# A nanobody over E64, N67 and K91: one design run, residue by residue

Target, a DUF4325 domain-containing protein from Nostocales (possibly one domain of it): MYKVYDILGKCAITAEGGQKLYDQIHPCLLTGESVKIDFRRVEVFASPFVNFAFGQLLKDVPAERLNQLLEFISLSDDGWDVINHVMANAKRYYSDEKYRSAVDTVITDMAESI

Binder, the starting nanobody and first incumbent: QVQLVESGGGLVQAGGSLRLSCAASGFTSNDYFVYWYRQAPGKEREWVAAIDVEIGSTRYADSVKGRFTISRDNAKNTVYLQMNSLKPEDTAVYYCNVLTSLWTPDRKSYWGQGTQVTVSA

Modelled complex:
Amino acid sequence: MYKVYDILGKCAITAEGGQKLYDQIHPCLLTGESVKIDFRRVEVFASPFVNFAFGQLLKDVPAERLNQLLEFISLSDDGWDVINHVMANAKRYYSDEKYRSAVDTVITDMAESI
Amino acid sequence: QVQLVESGGGLVQAGGSLRLSCAASGFTSNDYFVYWYRQAPGKEREWVAAIDVEIGSTRYADSVKGRFTISRDNAKNTVYLQMNSLKPEDTAVYYCNVLTSLWTPDRKSYWGQGTQVTVSA
Repeated sequence: MYKVYDILGKCAITAEGGQKLYDQIHPCLLTGESVKIDFRRVEVFASPFVNFAFGQLLKDVPAERLNQLLEFISLSDDGWDVINHVMANAKRYYSDEKYRSAVDTVITDMAESI
Repeated sequence: QVQLVESGGGLVQAGGSLRLSCAASGFTSNDYFVYWYRQAPGKEREWVAAIDVEIGSTRYADSVKGRFTISRDNAKNTVYLQMNSLKPEDTAVYYCNVLTSLWTPDRKSYWGQGTQVTVSA
């Protein structure tokens, strides 16, 4: 059980906060351990936190595997809205070779044009 | 309402094949996952295979890799488990589990009634 309030306090908003949680849970998920994330007393959510903590997991943990291992507890309606949006987009990003290739091409073209 | 209908179990000789079906209805999108589990007499239920219905990616337990194939027909809301080169140790009750995405607030788990697969030596 990972209590987000004990790690970050009432605000789950920053990429740095997200990465801090990711670094704790990612090794456990890779070994097949079940992970529960408790959001009790967390009041503020933002996309950078969710993307770095959980979206990033989809890079090397398949969505169906993550769906078996990970659980969110005591999430507010606002928290669900942010998590749903971020995770759906992250799943599309990491699974869609055509989408990923298009994004990578744009970044490469911008770098070459400078 | 969500409903699951399993079919395709039976008795086969070793080396034979069976195809299990799990028909799921009542979902408004393909944002769900299907897992096959099995339970042999006197043993714990074990995971066998999984499919992400939305994107089609699959995963298998080591004991069945290369012999079992999970697939989908989203037009029919049906997932299949093709079981080839069956062995007596594959004998079990096979369960279909449909689990909605963990990132939605109304996460639901649905189980089929189970279908018996018996492989004789």

Both chains are numbered straight along the sequences shown, not by an antibody scheme.

## The site

The target offered a helical face, with E64, N67, Q68, W80, I83, N84, M87 and K91 along it, and the strand residues L70 and F72 beside it. The nanobody met it with all three loops. W103 lay among I83, N84, M87 and K91, while L102 covered L66, L70 and F72. D52 and E54 paired with the positive K91, R59 paired with the negative E64, and Y35 sat against E64 and Q68.

The structures and the effects described here were all computed, never measured, and were judged at the modelled interface. Whether any of these designs truly binds is unknown.

## The third loop, near N67 and W80

We start with T104S. T104 sat in the third loop, only grazing the target's W80 and N84. This variant was predicted to bind about as well as the incumbent, which stayed in place. S104 still brushed W80, though R107 lost its packing on N67 and its hydrogen bond to the backbone of L70. One small hydroxyl residue had replaced another at the rim, which probably explains the small effect.

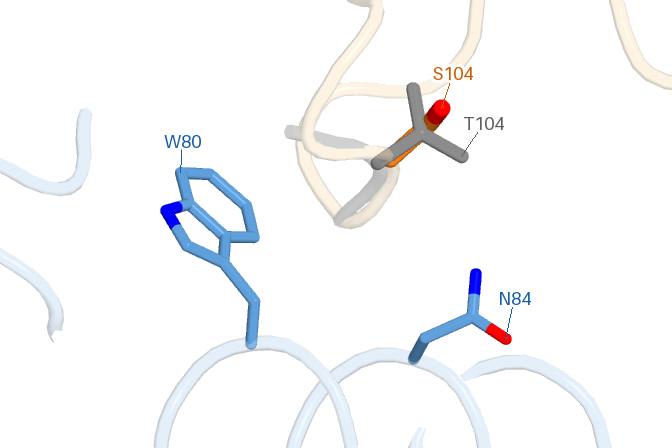
T104S in the binder, with W80 and N84 of the target; the old side chain is gray, the new one orange and the target blue. Each close-up shows one of several predicted models, with close polar atoms joined by dashes; the discussion ignores those that don't recur across predictions.

Now T100N, in the same loop. T100 used its backbone to hydrogen-bond N67. The variant was predicted to bind worse, so the incumbent was kept. N100 had no steady contact, and R107 suffered the same losses as in T104S. Since those losses had cost little there, the missing bond at 100 is the likelier reason, though a tentative one.

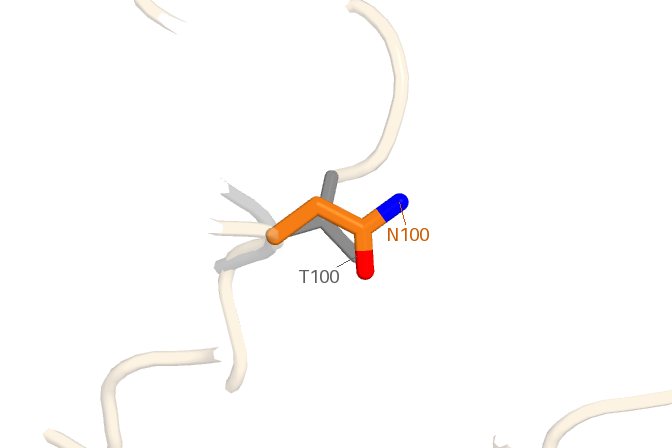
T100N, with the old binder laid onto the new pose; no target residue is close enough to be drawn.

## The first loop's edge and the K91 charge pair

N30D put a negative charge in the first loop, where N30 had no steady contact with the target. It was predicted to bind about equally well, and the incumbent stood. D30 touched nothing either, while S57 gained a hydrogen bond to E64 and L99 packed on N67. A position this far from the target would be expected to matter little.

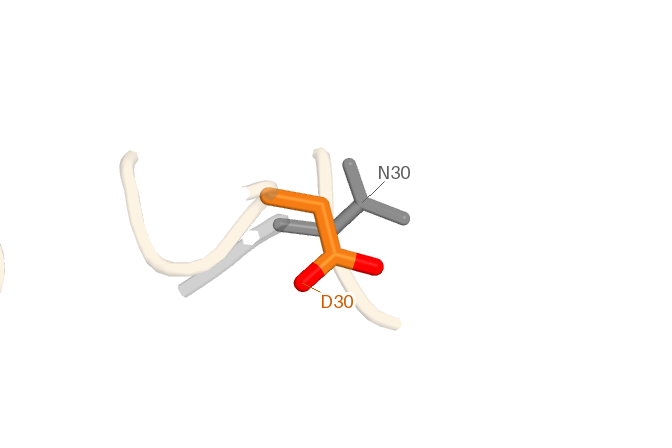
N30D in the first loop; no target residue is close enough to be drawn.

The next variant joined two replacements, E54T + L99I. E54, in the second loop, held a salt bridge with K91; L99, in the third, just grazed N67. Together they were predicted to bind far worse and were dropped. T54 merely brushed K91, I99 touched N67 as lightly as before, and L102 and W103 lost contacts. Threonine has no charge to offer a lysine, which may be the main cause, but the pair was never separated.

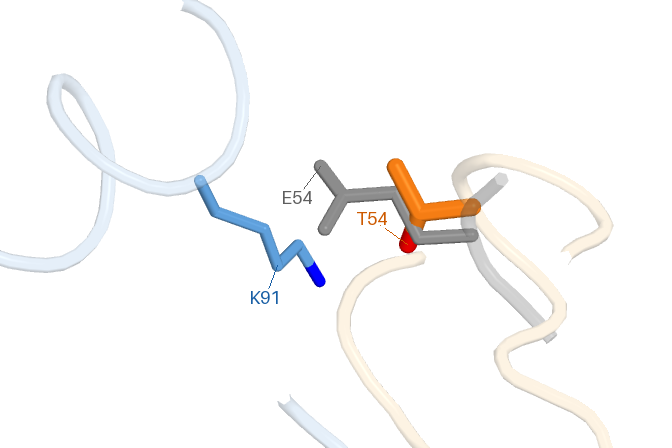
E54T in the second loop, with K91 of the target.

## The tryptophan and the E64 corner

W103Y traded one aromatic residue for a smaller one. W103 packed on I83, N84, M87 and K91, and its backbone hydrogen-bonded N84. This variant was predicted to bind far worse, and the incumbent remained. Y103 kept only M87; a new salt bridge from E54 to R92 did not make up the difference. The smaller ring probably left much of this broad surface uncovered.

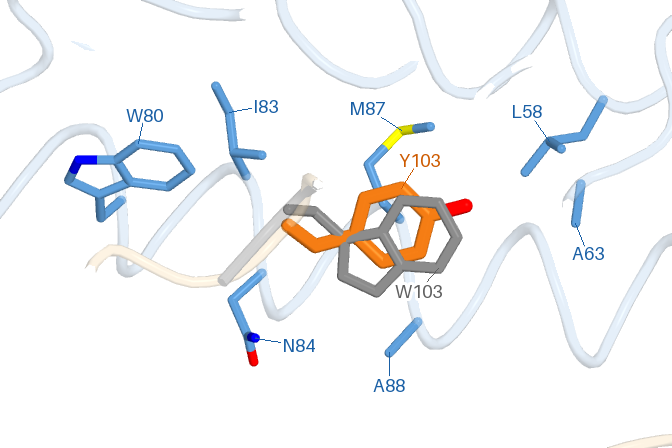
W103Y in the third loop, with L58, A63, W80, I83, N84, M87 and A88 of the target.

At position 33 in the first loop, F33 lay against A63, E64 and N67. The replacement was F33I, predicted to bind far worse, so it was not carried forward. I33 reached only E64, and the backbones of T100 and L102 lost their hydrogen bonds to N67. Isoleucine brought neither an aromatic ring nor a polar group to a spot beside E64 and N67, a plausible reason for the drop.

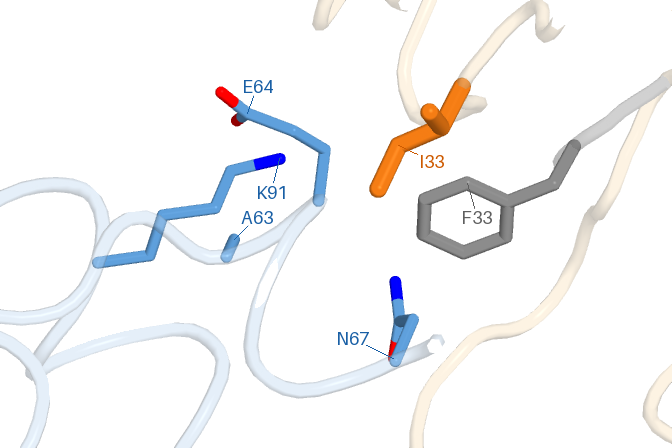
F33I in the first loop, with A63, E64, N67 and K91 of the target.

Position 33 came up again in F33N + R107K. F33 had the contacts just described; R107 hydrogen-bonded N67 and the backbones of N67 and L70, and packed on N67. The pair was predicted to bind better and became the new incumbent. N33 rested on E64, K107 kept its bond to the backbone of N67, and W103 gained packing on L66 and a hydrogen bond to N67. A polar side chain may suit this charged corner, but the two replacements came together and cannot be credited separately.

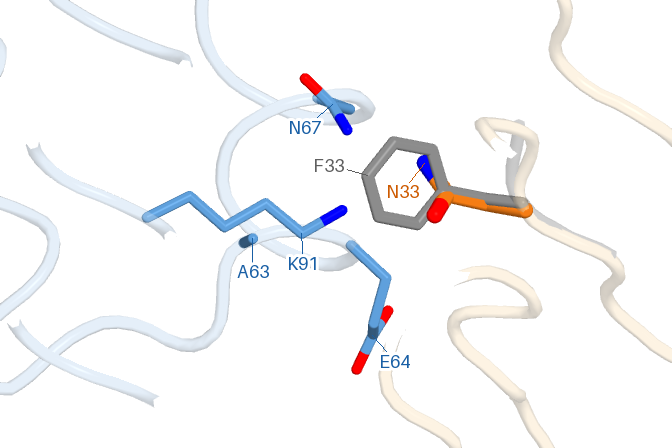
F33N in the first loop, with A63, E64, N67 and K91 of the target.

Y35F removed a single hydroxyl. Y35 used its side chain to hydrogen-bond the backbone of E64, and packed on E64 and Q68. The variant was predicted to bind far worse, leaving the incumbent unchanged. The model could not place it reliably, so its new contacts cannot be read. Phenylalanine keeps the ring but cannot make that hydrogen bond, which is probably what hurt.

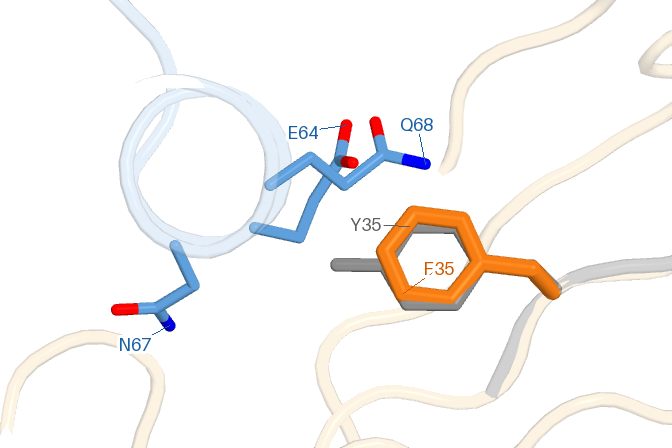
Y35F laid onto the earlier design's pose, with E64, N67 and Q68 of the target.

## Around W80 and N67

P105R placed a long, positive side chain where P105 had packed on W80. It was predicted to bind worse and was set aside. R105 stayed on W80 and even formed a salt bridge with D77, but W103 lost its hydrogen bond to N67 and its packing on L70 and F72. The new charge pair apparently did not repay what the tryptophan gave up.

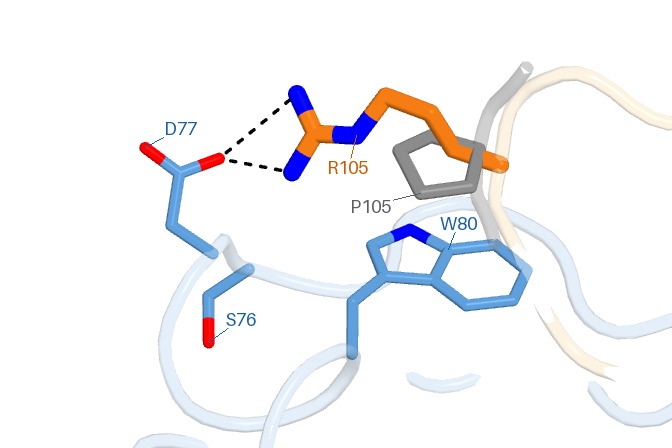
P105R in the third loop, with S76, D77 and W80 of the target.

N33H + P105V changed two loops at once. N33 packed on E64, and P105 on W80. The variant was predicted to bind far worse, and the incumbent held. No dependable placement came out of the model, so the contacts give no explanation and the blame cannot be divided.

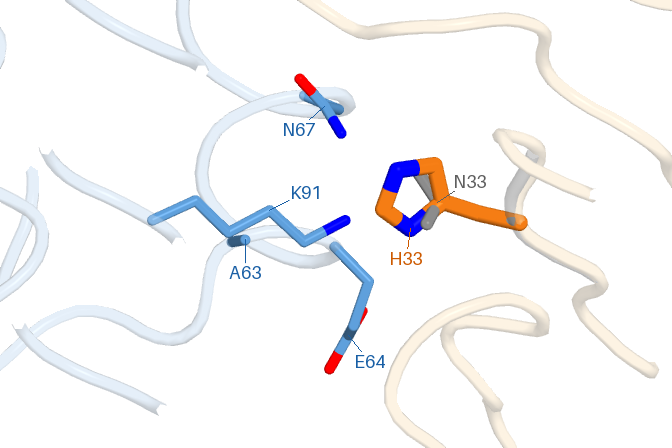
N33H laid onto the earlier design's pose, with A63, E64, N67 and K91 of the target.

L99Q swapped a greasy side chain for a polar one. L99 packed on N67 and Q68. This variant was predicted to bind better, and it replaced the incumbent. Q99 itself only skimmed Q68; elsewhere, the backbone of S101 gained a hydrogen bond to N67 and W103 reached W80, while D31 lost a salt bridge with K91. A polar residue may simply sit more comfortably beside two polar ones, though the contacts alone do not settle it.

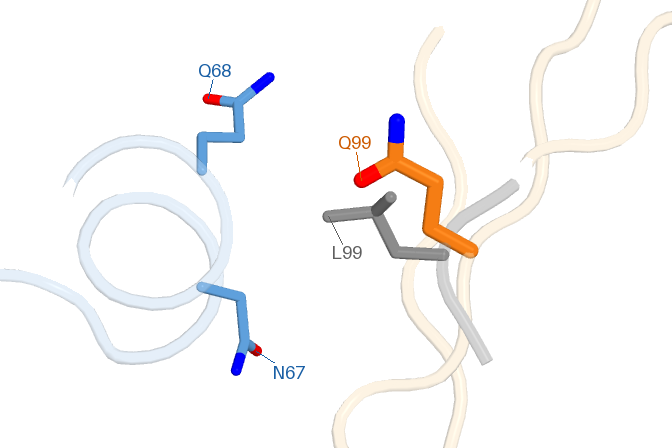
L99Q in the third loop, with N67 and Q68 of the target.

## The acids of the first and second loops

D31E lengthened an acid that had no steady contact in the new incumbent. It was predicted to bind about the same, so nothing changed hands. E31 found no steady contact either. The charge was preserved and the target was out of reach, in keeping with so small an effect.

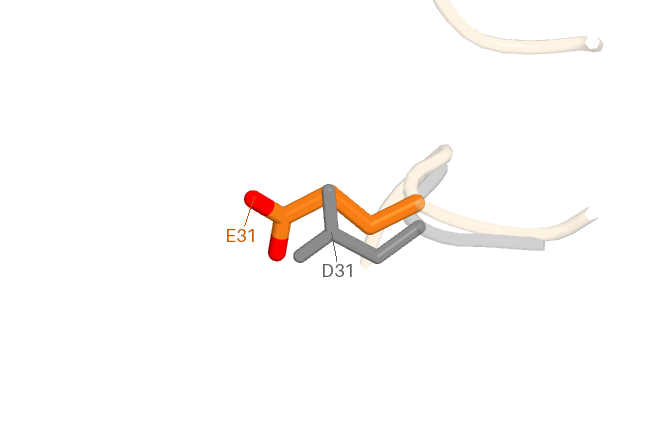
D31E in the first loop; no target residue is close enough to be drawn.

D52W replaced an acid with a large aromatic. D52 held a salt bridge with K91 and packed on E64. The variant was predicted to bind far worse and was not kept. Its pose was too uncertain to read contacts from. Tryptophan is bulky and cannot pair with lysine's charge; either fact could be responsible.

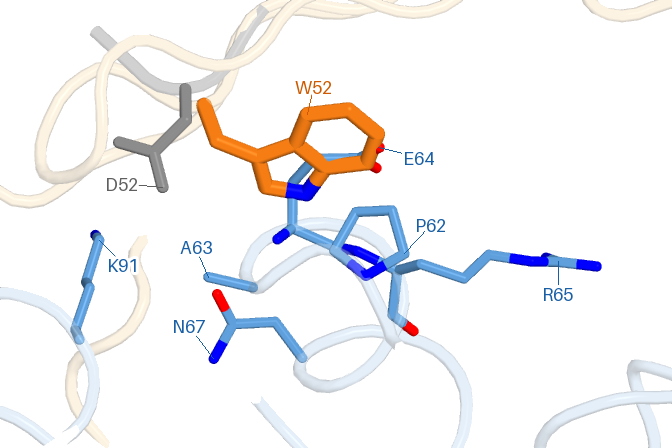
D52W laid onto the earlier design's pose, with P62, A63, E64, R65, N67 and K91 of the target.

## E64 and N67, the loop tip, and W80

N33F + S101G was another double replacement. N33 packed on E64 and hydrogen-bonded N67, and the backbone of S101 also bonded N67. Together they were predicted to bind worse, and the incumbent stayed. F33 spread over A63, E64 and N67, but G101 had no steady contact and W103 lost its packing on L66 and N67. Fewer polar links to N67 may explain the drop, with the shares of the two replacements unknown.

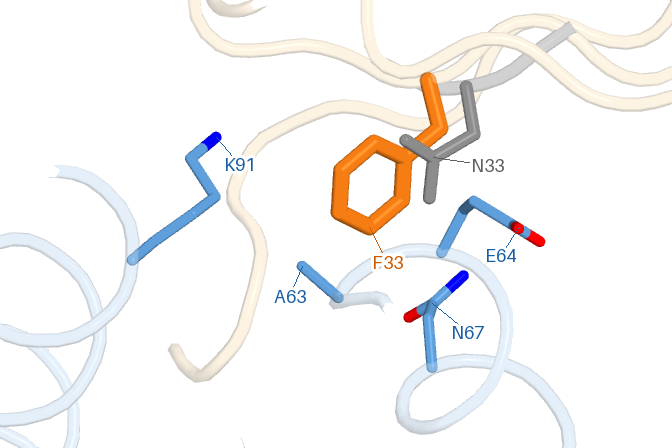
N33F in the first loop, with A63, E64, N67 and K91 of the target.

Y35H tested the tyrosine position with a smaller polar ring. Y35 still bonded the backbone of E64 and packed on E64 and Q68. The variant was predicted to bind far worse and went no further. H35 kept only its packing on E64. As with Y35F, the tyrosine hydroxyl and its bond were gone, the likeliest common cause.

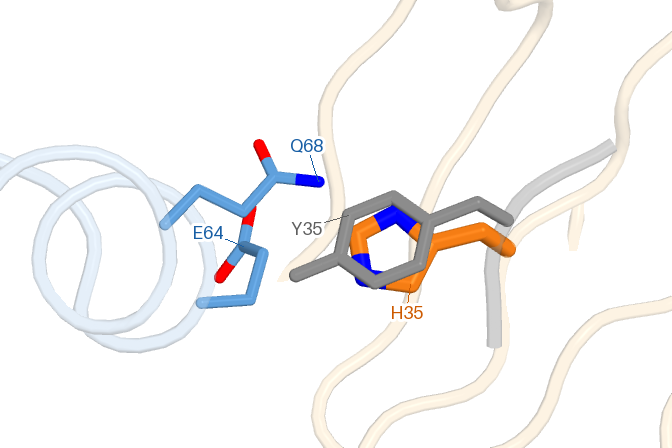
Y35H in the first loop, with E64 and Q68 of the target.

N30D returned, now on the newer incumbent, where N30 again had no steady contact. This time it was predicted to bind worse, and it was not adopted. D30 touched nothing. N33 and the backbone of S101 lost their hydrogen bonds to N67, while Y37, T100 and L102 gained contacts. Nothing at position 30 itself explains the result.

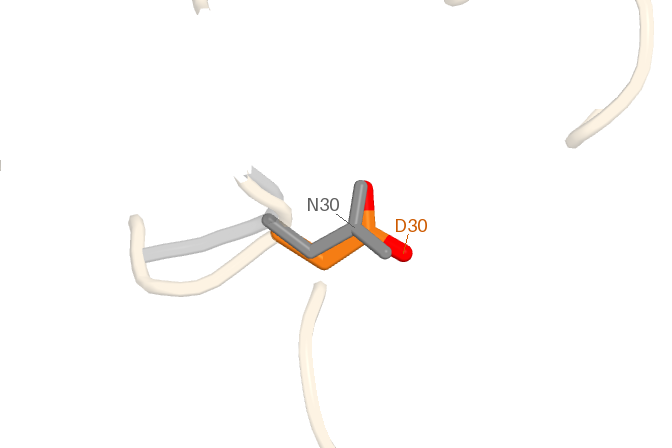
N30D on the later incumbent; no target residue is close enough to be drawn.

P105F offered W80 an aromatic partner in place of P105, which packed on it. The variant was predicted to bind far worse, and the incumbent was retained. The model gave no trustworthy pose. Proline stiffens a loop in a way phenylalanine cannot, and that loss may have mattered more than any ring-to-ring contact.

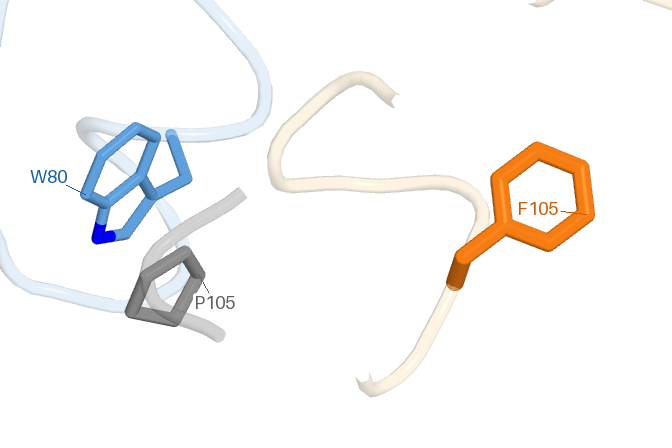
P105F laid onto the earlier design's pose, with W80 of the target.

## The design that came out on top

The best design overall carried F33N, R107K and L99Q, and was predicted to bind far better than the start: QVQLVESGGGLVQAGGSLRLSCAASGFTSNDYNVYWYRQAPGKEREWVAAIDVEIGSTRYADSVKGRFTISRDNAKNTVYLQMNSLKPEDTAVYYCNVQTSLWTPDKKSYWGQGTQVTVSA

In its confidently modelled interface, W103 spanned L66, N67, L70, F72, W80, I83, N84 and M87.

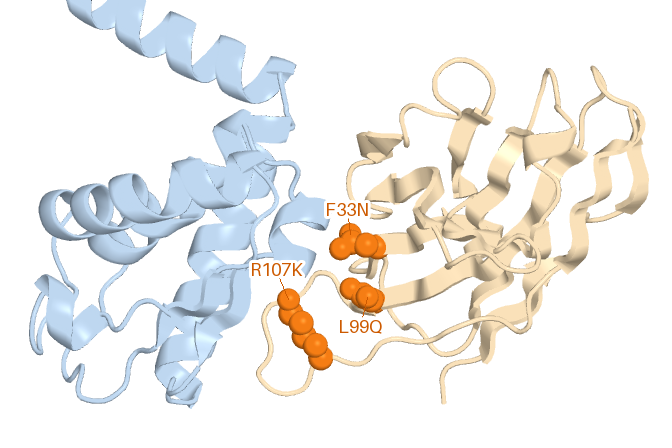
The whole final complex, with the target pale blue, the binder pale orange and the side chains that differ from the start as orange spheres.

## What this target wants from a binder

The predictions favor a large aromatic at 103: tryptophan covered the helical and strand surface, and tyrosine fell far short. They favor tyrosine at 35, where both phenylalanine and histidine gave up the hydrogen bond to the backbone of E64.

Around K91, they favor acids. D52 did not tolerate tryptophan, and losing E54 coincided with a large drop, though L99I was changed alongside it. R59 kept its salt bridge with E64 in the final model but was never tested.

At 33, asparagine looks best beside E64 and N67. Isoleucine alone did badly; the evidence on asparagine, phenylalanine and histidine all came from double replacements. Lysine at 107 was acceptable in that company, its own effect unknown. At 99, glutamine was favored over leucine.

Proline is the favored choice at 105: arginine and phenylalanine each lost ground, as did valine alongside N33H. At the rim, T104S and D31E changed little, but N30D went from neutral to harmful as the design around it changed, so even a residue without contacts deserves a fresh test. Above all, the predictions advise against trading away the W103 surface, the Y35 hydroxyl or the acids facing K91 for a new contact elsewhere.